A Minibinder Against a DUF5082 Domain Protein

A lone tyrosine stands near one end of a long helical surface, where hydrophobic side chains run between charged ones. This is our site on the target, a DUF5082 domain-containing protein from Planococcaceae.

The target sequence, which may be one domain of that protein: MKNTEAATNHFYRERAFTELAEGLEGHQQEVAKNALWEIQVLKREVQLLRRDKETLLHDKKELRESLKSEKYRSKEMVRYFSRWTEEYAKIIKIPINMENETHIRQHYFSLRESAKNLVHSCRRKLKEIDFAMEEEERSSFKRH

The starting binder, 74 residues forming two helices joined by a loop: MSELEEFKIAYEEFKEFLKEADAHAKKWEREVKEKGIDNGFIKENIKLTFEDLKKGRKLLKQMKDFIKEQEAKQ

Here is the predicted structure of the unmutated complex.
């Protein structure tokens, strides 16, 4: 596997550099040993970052699935609350004042996404009917 | 272009789609009856399409009401 080969190559390079450093004297030896120590620190940091990356990728995937589920529920809730709020605004004569621009944008997005999903669903069904009717015509022709 | 104006465009596009889809589904419903087609897949998809159109008309009303709300604030 590529990761196994890369790990093996790193092992040999690190060992070779360690052996070279042990053959040096004085200031040069100290500089080499400090560099080796920093390499070990960086190696551990890379290891930790790789573990964090894997954890974050897993969490992102789980959050994405959870978001899809909550997005659907949120769209249904916004639909119900929008109707309910509109009815109460008419009765109470209180205008819907959404000073929070984020709420207004979320409502636009929710309604547009619902319309897009419905368009997609309806188009798919109509295309399947089109195709199935075409096949029915071919089958009817062949029987004759 | 403001978000309200973009939304009005989406509303009009959705409205026109619903008109077109309704006509399309009604055409197939008529042909299935006239030709005596006994295909459950076709009949079920026509039924499901009309159910989508019913949901679409409700959604179109919600979009229109929201437009009116935003325009009343101006």
């Amino acid at each position: 596997m590529k990761n196994t080969e890369a790990a093996t190559n790193h092992f040999y390079r690190e060992r070779a550099f360690t052996e070279l450093a042990e053959g040096l004297e004085g200031h040069q030896q100290e500089v080499a040993k400090n560099a080796l120590w920093e390499i070990q620190v960086l190696k551990r940091e890379v290891q930790l970052l790789r573990r964090d990356k894997e954890t974050l990728l897993h969490d992102k995937k789980e959050l994405r699935e959870s978001l899809k589920s909550e997005k659907y529920r949120s769209k249904e809730m916004v639909r119900y609350f929008s109707r309910w709020t509109e009815e109460y605004a008419k009765i109470i004569k209180i205008p819907i004042n959404m000073e929070n621009e984020t709420h207004i944008r979320q409502h636009y997005f929710s309604l547009r996404e619902s319309a897009k999903n419905l368009v997609h669903s309806c188009r798919r069904k109509l295309k399947e009917i089109d195709f199935a009717m075409e096949e029915e015509e071919r089958s009817s022709f062949k029987r004759h | 272009m403001s978000e309200l104006e973009e939304f009005k465009i989406a509303y009009e596009e959705f409205k026109e789609f619903l008109k077109e889809a309704d006509a399309h589904a009604k055409k197939w419903e008529r042909e299935v009856k006239e030709k005596g087609i006994d295909n459950g897949f076709i009949k079920e998809n026509i039924k499901l399409t009309f159910e989508d159109l019913k949901k679409g008309r409700k959604l179109l009303k919600q979009m229109k009401d929201f437009i009116k709300e935003q325009e009343a604030k101006q």

Every structure and binding outcome here is a model's prediction, not a measurement. Each step makes one or more replacements in the baseline, the best design so far, and is judged against it.

Q: Can you tell me whether W28R damages the interface?

A: Yes, predicted binding suffers badly. Trp28, in the binder's first helix, lies against the target's Ile129, Asp130 and Met133 and hydrogen bonds to Asp130. Arginine could in principle pair with that aspartate, but the model cannot place this variant reliably. Perhaps the starting design cannot spare the broad ring.

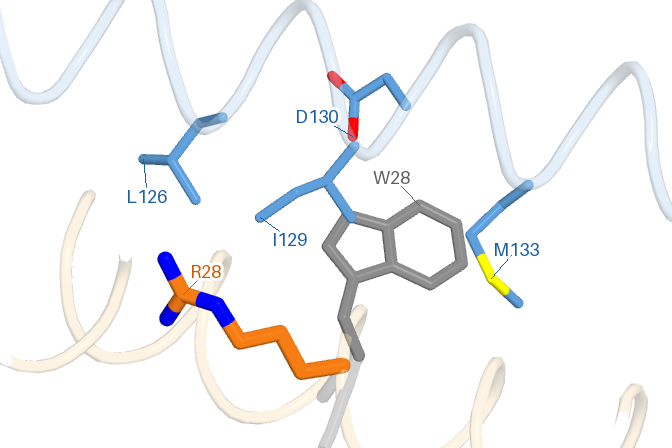
W28R, with the old side chain in gray, the new one in orange, and target residues Leu126, Ile129, Asp130 and Met133 in blue. In every panel, a dashed line is a polar contact in that particular model; some don't hold up in repeat predictions, and the text doesn't count them.

Q: Should F66L be considered a gain-of-binding variant?

A: No, it is predicted to lose binding. Phe66, in the binder's second helix, rests on the target's His107, Tyr108 and Leu111. With the smaller leucine, the binder sits differently and position 66 has no lasting contact with the target. In this baseline, the ring may help hold that end in place.

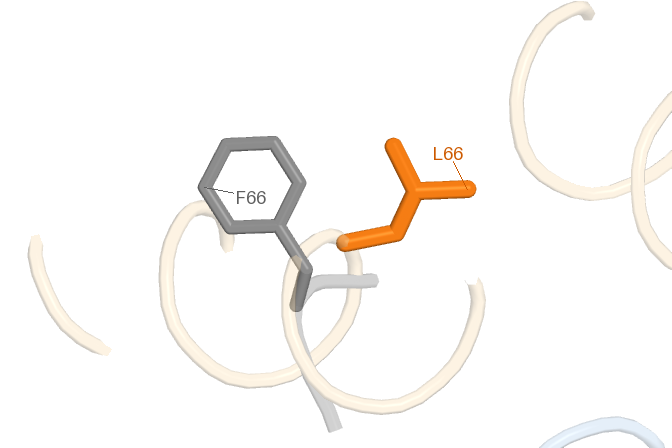
F66L, with no target residue near enough to be drawn.

Q: If D52N were made, would binding to the target suffer?

A: Yes, it is expected to suffer severely. Asp52, midway along the binder's second helix, touches the target's Leu118, hydrogen bonds to Ser121 and forms a salt bridge with Lys125. Asparagine has nearly the same shape without the charge, and no dependable complex emerges, which suggests that the charge matters.

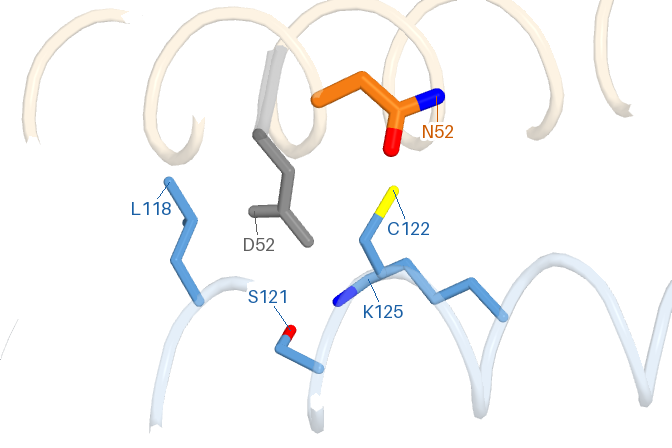
D52N beside target residues Leu118, Ser121, Cys122 and Lys125.

Q: Is E3K tolerated without loss of affinity?

A: No, much of the predicted affinity is lost. Glu3, at the start of the binder's first helix, lies against the target's Arg105 and Tyr108. Lysine would bring a positive charge toward that arginine, so repulsion is plausible, although the variant's placement is too uncertain to show it.

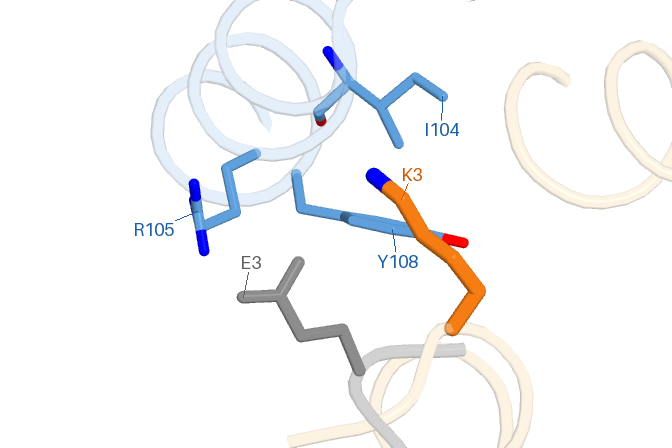
E3K beside target residues Ile104, Arg105 and Tyr108.

Q: Would you say that A23E damages the interface?

A: Yes, computed binding falls sharply. Ala23, in the binder's first helix, has no regular contact with the target, yet with glutamate there the model finds no convincing way to dock the binder. The contacts do not explain this result.

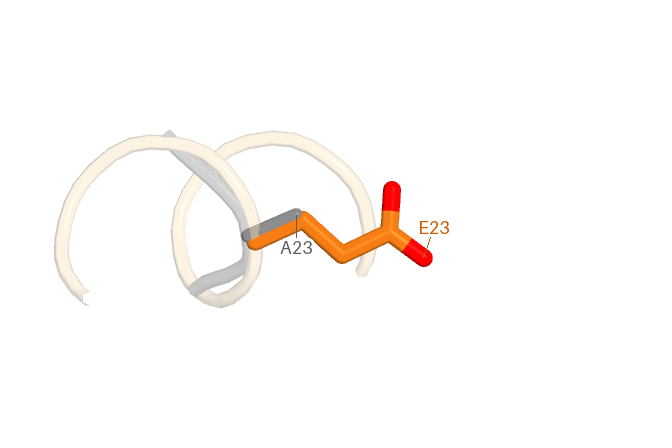
A23E, with no target residue close enough to appear.

Q: Does L48K count as a gain-of-binding variant?

A: No, it loses a great deal of modelled binding. Leu48, in the binder's second helix, leans on the target's Lys125, whose long hydrocarbon stem can suit a leucine. The variant has no trustworthy placement, possibly because the replacement sets two positive charges side by side.

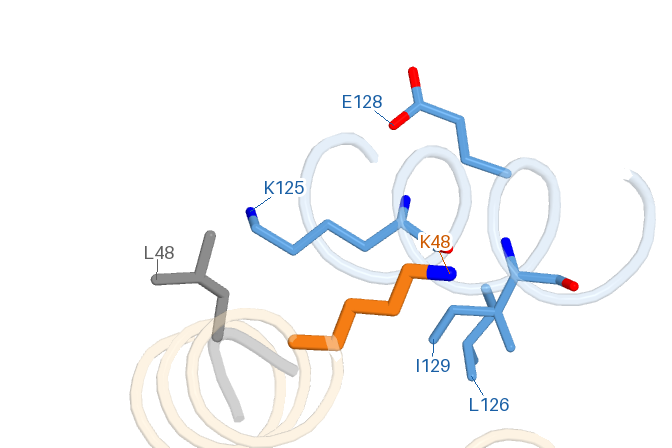
L48K beside target residues Lys125, Leu126, Glu128 and Ile129.

Q: If E31Q/I46E were made, would binding suffer?

A: Yes, and the predicted loss is large. The binder's Glu31, in the first helix, only grazes the target's Met133, while its Ile46, in the second, sits against the target's Ile129. After both replacements, the binding arrangement is unresolved. A charge pressed against isoleucine is the likelier culprit, but this step cannot separate the two.

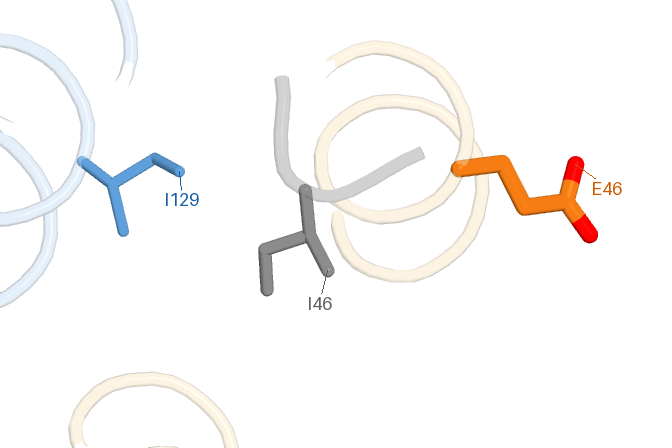
I46E beside target residue Ile129.

Q: Can the binder take L4F without losing affinity?

A: No, computed affinity drops steeply. Leu4, early in the binder's first helix, contacts the target's Tyr108. You might expect two aromatic rings to get along, but the model cannot settle on a complex. The extra bulk may fit poorly, though the contacts leave the cause open.

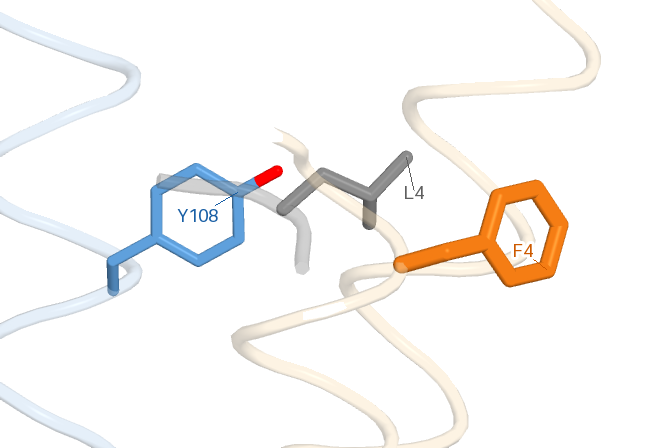
L4F beside target residue Tyr108.

Q: Can you tell whether L59E harms the interface?

A: Yes, modelled binding suffers greatly. Leu59, in the binder's second helix, covers the target's Ser114 and Ala115. Glutamate still touches Ser114 and even hydrogen bonds to it, but the Ala115 contact goes, as does the one between binder Leu4 and target Tyr108. One hydrogen bond probably cannot pay for putting a charge where nonpolar surfaces met. The starting design remains our baseline.

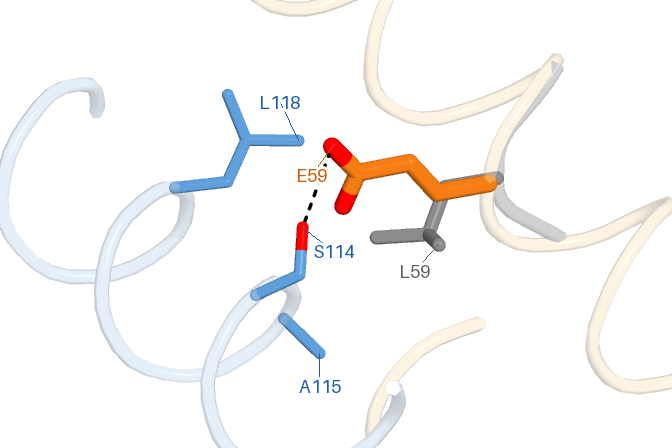
L59E beside target residues Ser114, Ala115 and Leu118.

Q: Should N45R be considered a gain-of-binding variant?

A: Yes, it is predicted to gain binding, and it becomes the baseline. Asn45, in the binder's second helix, meets only the target's Ile129. Arginine keeps that contact, extends along the target's Lys125 and forms a salt bridge with Glu128. Its long stem and charged tip seem well matched to a hydrophobic patch with an acidic edge. Elsewhere, binder Lys55 picks up target Leu118, while binder Ala10 lets go of target Arg112.

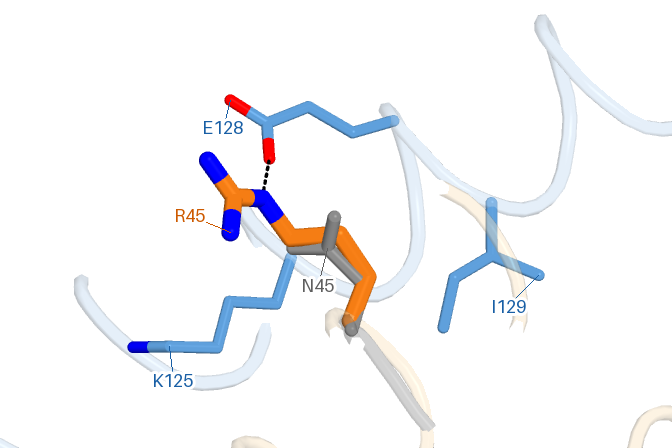
N45R beside target residues Lys125, Glu128 and Ile129.

Q: If N39M were made in this baseline, would binding suffer?

A: Yes, predicted binding would weaken. Asn39, in the binder's loop, both touches the target's Glu136 and hydrogen bonds to it. Methionine stays in contact, but its side chain has no donor to offer a carboxylate, which probably accounts for the loss. Binder Lys55 also parts from target Leu118.

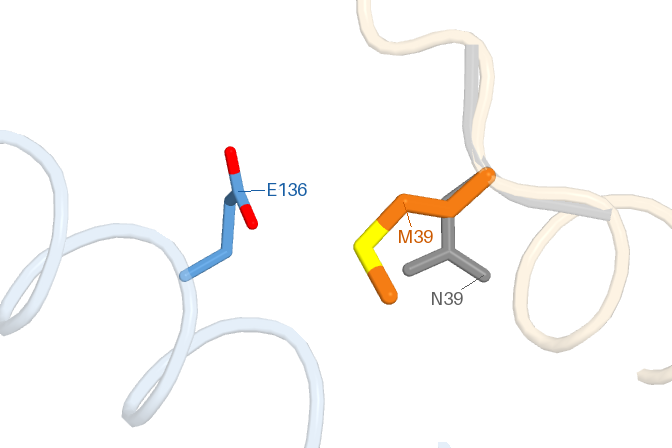
N39M beside target residue Glu136.

Q: Is A23E/W28R tolerated without loss of affinity?

A: Yes, predicted affinity is about unchanged, and the baseline stays. In the binder's first helix, Glu23 makes no lasting target contact, just like the alanine. Binder Arg28 covers the target's Ile129, Asp130 and Met133 as tryptophan does, with a salt bridge to Asp130 in place of the hydrogen bond. Recall that each replacement alone was very costly in the starting design. Binder Arg45 may steady the interface enough to absorb them.

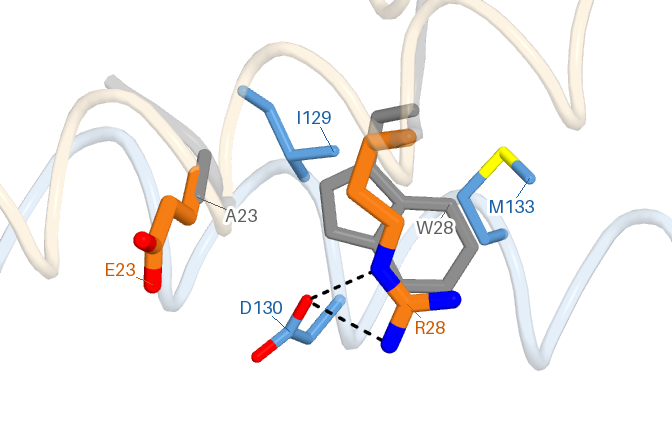
A23E/W28R, shown with target residues Ile129, Asp130 and Met133.

Q: Would you expect W28R/Q70E to damage the interface?

A: No, modelled binding holds about level, so we keep the baseline. Binder Arg28 again takes over tryptophan's contacts and pairs with target Asp130. Late in the binder's second helix, position 70 just brushes the target's Ile104 and Tyr108 as either glutamine or glutamate. Binder Lys55 loses target Leu118 at no evident cost. Arg28, then, can be tolerated without A23E.

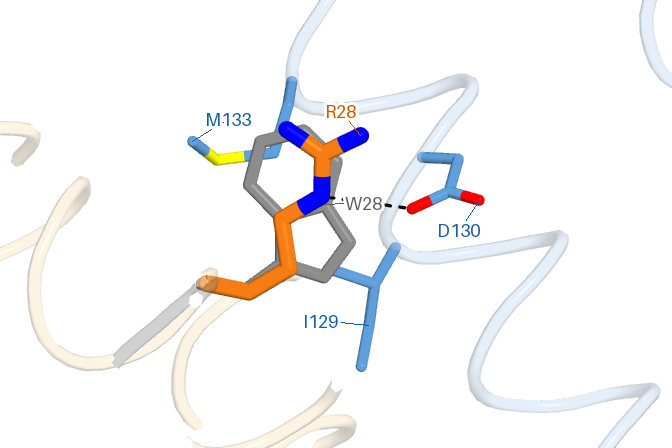
W28R beside target residues Ile129, Asp130 and Met133.

Q: Should we call E3Q a gain-of-binding variant?

A: No, its computed effect is roughly neutral, and it is not carried forward. In this baseline, binder Glu3 contacts the target's Arg105 and Tyr108 and forms a salt bridge with the arginine. Glutamine retains only Tyr108, so the bridge appears dispensable. Removing the charge may be gentler than reversing it, though lysine was tried on a different baseline.

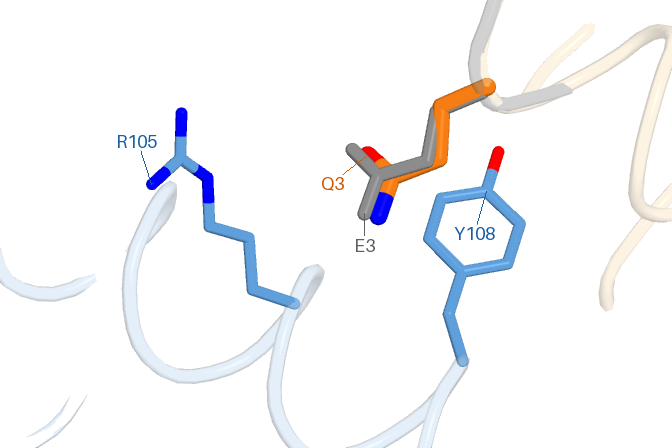
E3Q beside target residues Arg105 and Tyr108.

Q: If we made F7V, would binding suffer?

A: Yes, it is expected to suffer. Phe7, in the binder's first helix, spans the target's Tyr108, Leu111 and Arg112, whereas valine reaches only Tyr108. Both side chains are hydrophobic, so size and reach seem to be what count here.

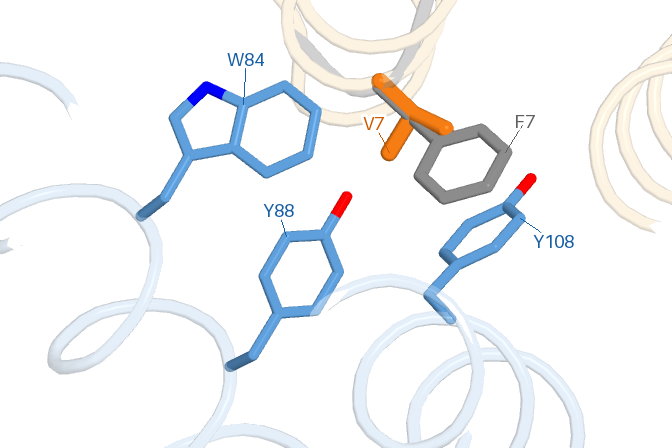
F7V, shown with target residues Trp84, Tyr88 and Tyr108.

Q: Is F66L/Q70V tolerated without loss of affinity?

A: Yes, predicted affinity even improves, and both replacements join the baseline. Binder Leu66 keeps phenylalanine's contacts with the target's His107, Tyr108 and Leu111, giving up one with Ile104. Binder Val70 skims the target's Ile104 and Tyr108, as glutamine did, and now Met98 too. Elsewhere, binder Glu69 meets target Met98, binder Ala10 regains target Arg112, and binder Glu31 comes near the like-charged target Glu137. Valine may suit these largely nonpolar neighbors, but we cannot credit either replacement separately. F66L alone hurt the starting design, and both its partner and the baseline differ here.

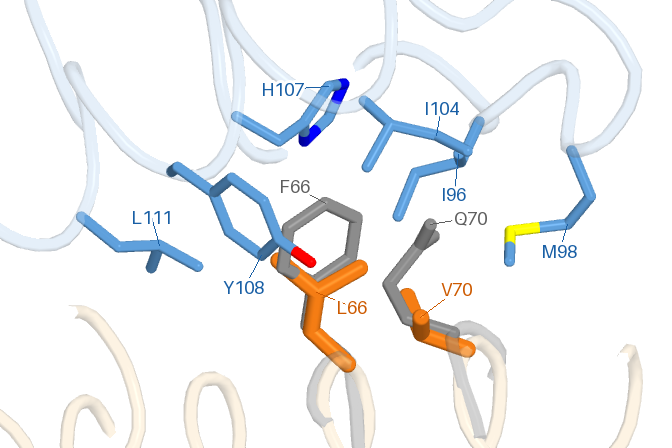
F66L/Q70V beside target residues Ile96, Met98, Ile104, His107, Tyr108 and Leu111.

The best design overall carries N45R/F66L/Q70V. It is predicted to bind far better than the starting design, and the model is confident of its interface.

Its sequence: MSELEEFKIAYEEFKEFLKEADAHAKKWEREVKEKGIDNGFIKERIKLTFEDLKKGRKLLKQMKDLIKEVEAKQ

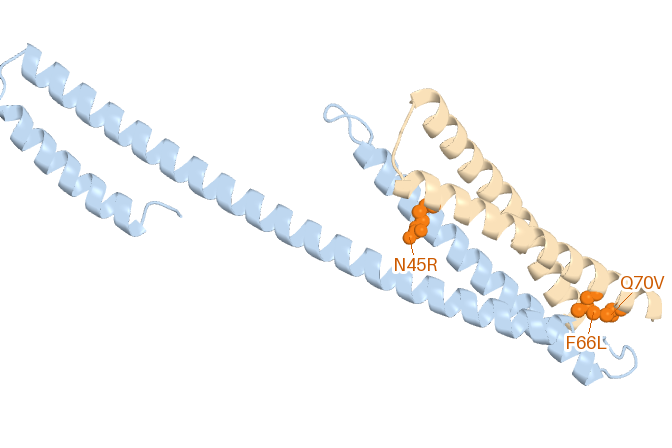
The whole final complex, with the target in pale blue, the binder in pale orange and the side chains changed by N45R/F66L/Q70V as orange spheres.

So what does this target want from a binder? Around the target's Tyr108, Leu111 and Ala115, the predictions favor hydrophobic side chains of suitable size: phenylalanine at binder position 7, leucine at 4 and 59, and leucine at 66 when accompanied by Val70 and Arg45. The binder's Phe14 and Phe17 cover the middle of the site, though no step tests them.

Farther along, the predictions favor polar partners for the target's charges: aspartate at binder position 52 for target Lys125, arginine at 45 for target Glu128, and a hydrogen bond donor such as asparagine at 39 for target Glu136. Binder position 28 suits tryptophan, with arginine tolerated only in the variants that also carry Arg45.

They disfavor shrinking binder position 7, enlarging 4, neutralizing 52, placing lysine at 3 or 48, and placing glutamate at 59 or, less certainly, 46. Context matters as well, since a replacement predicted to be costly in one design can be tolerated in another.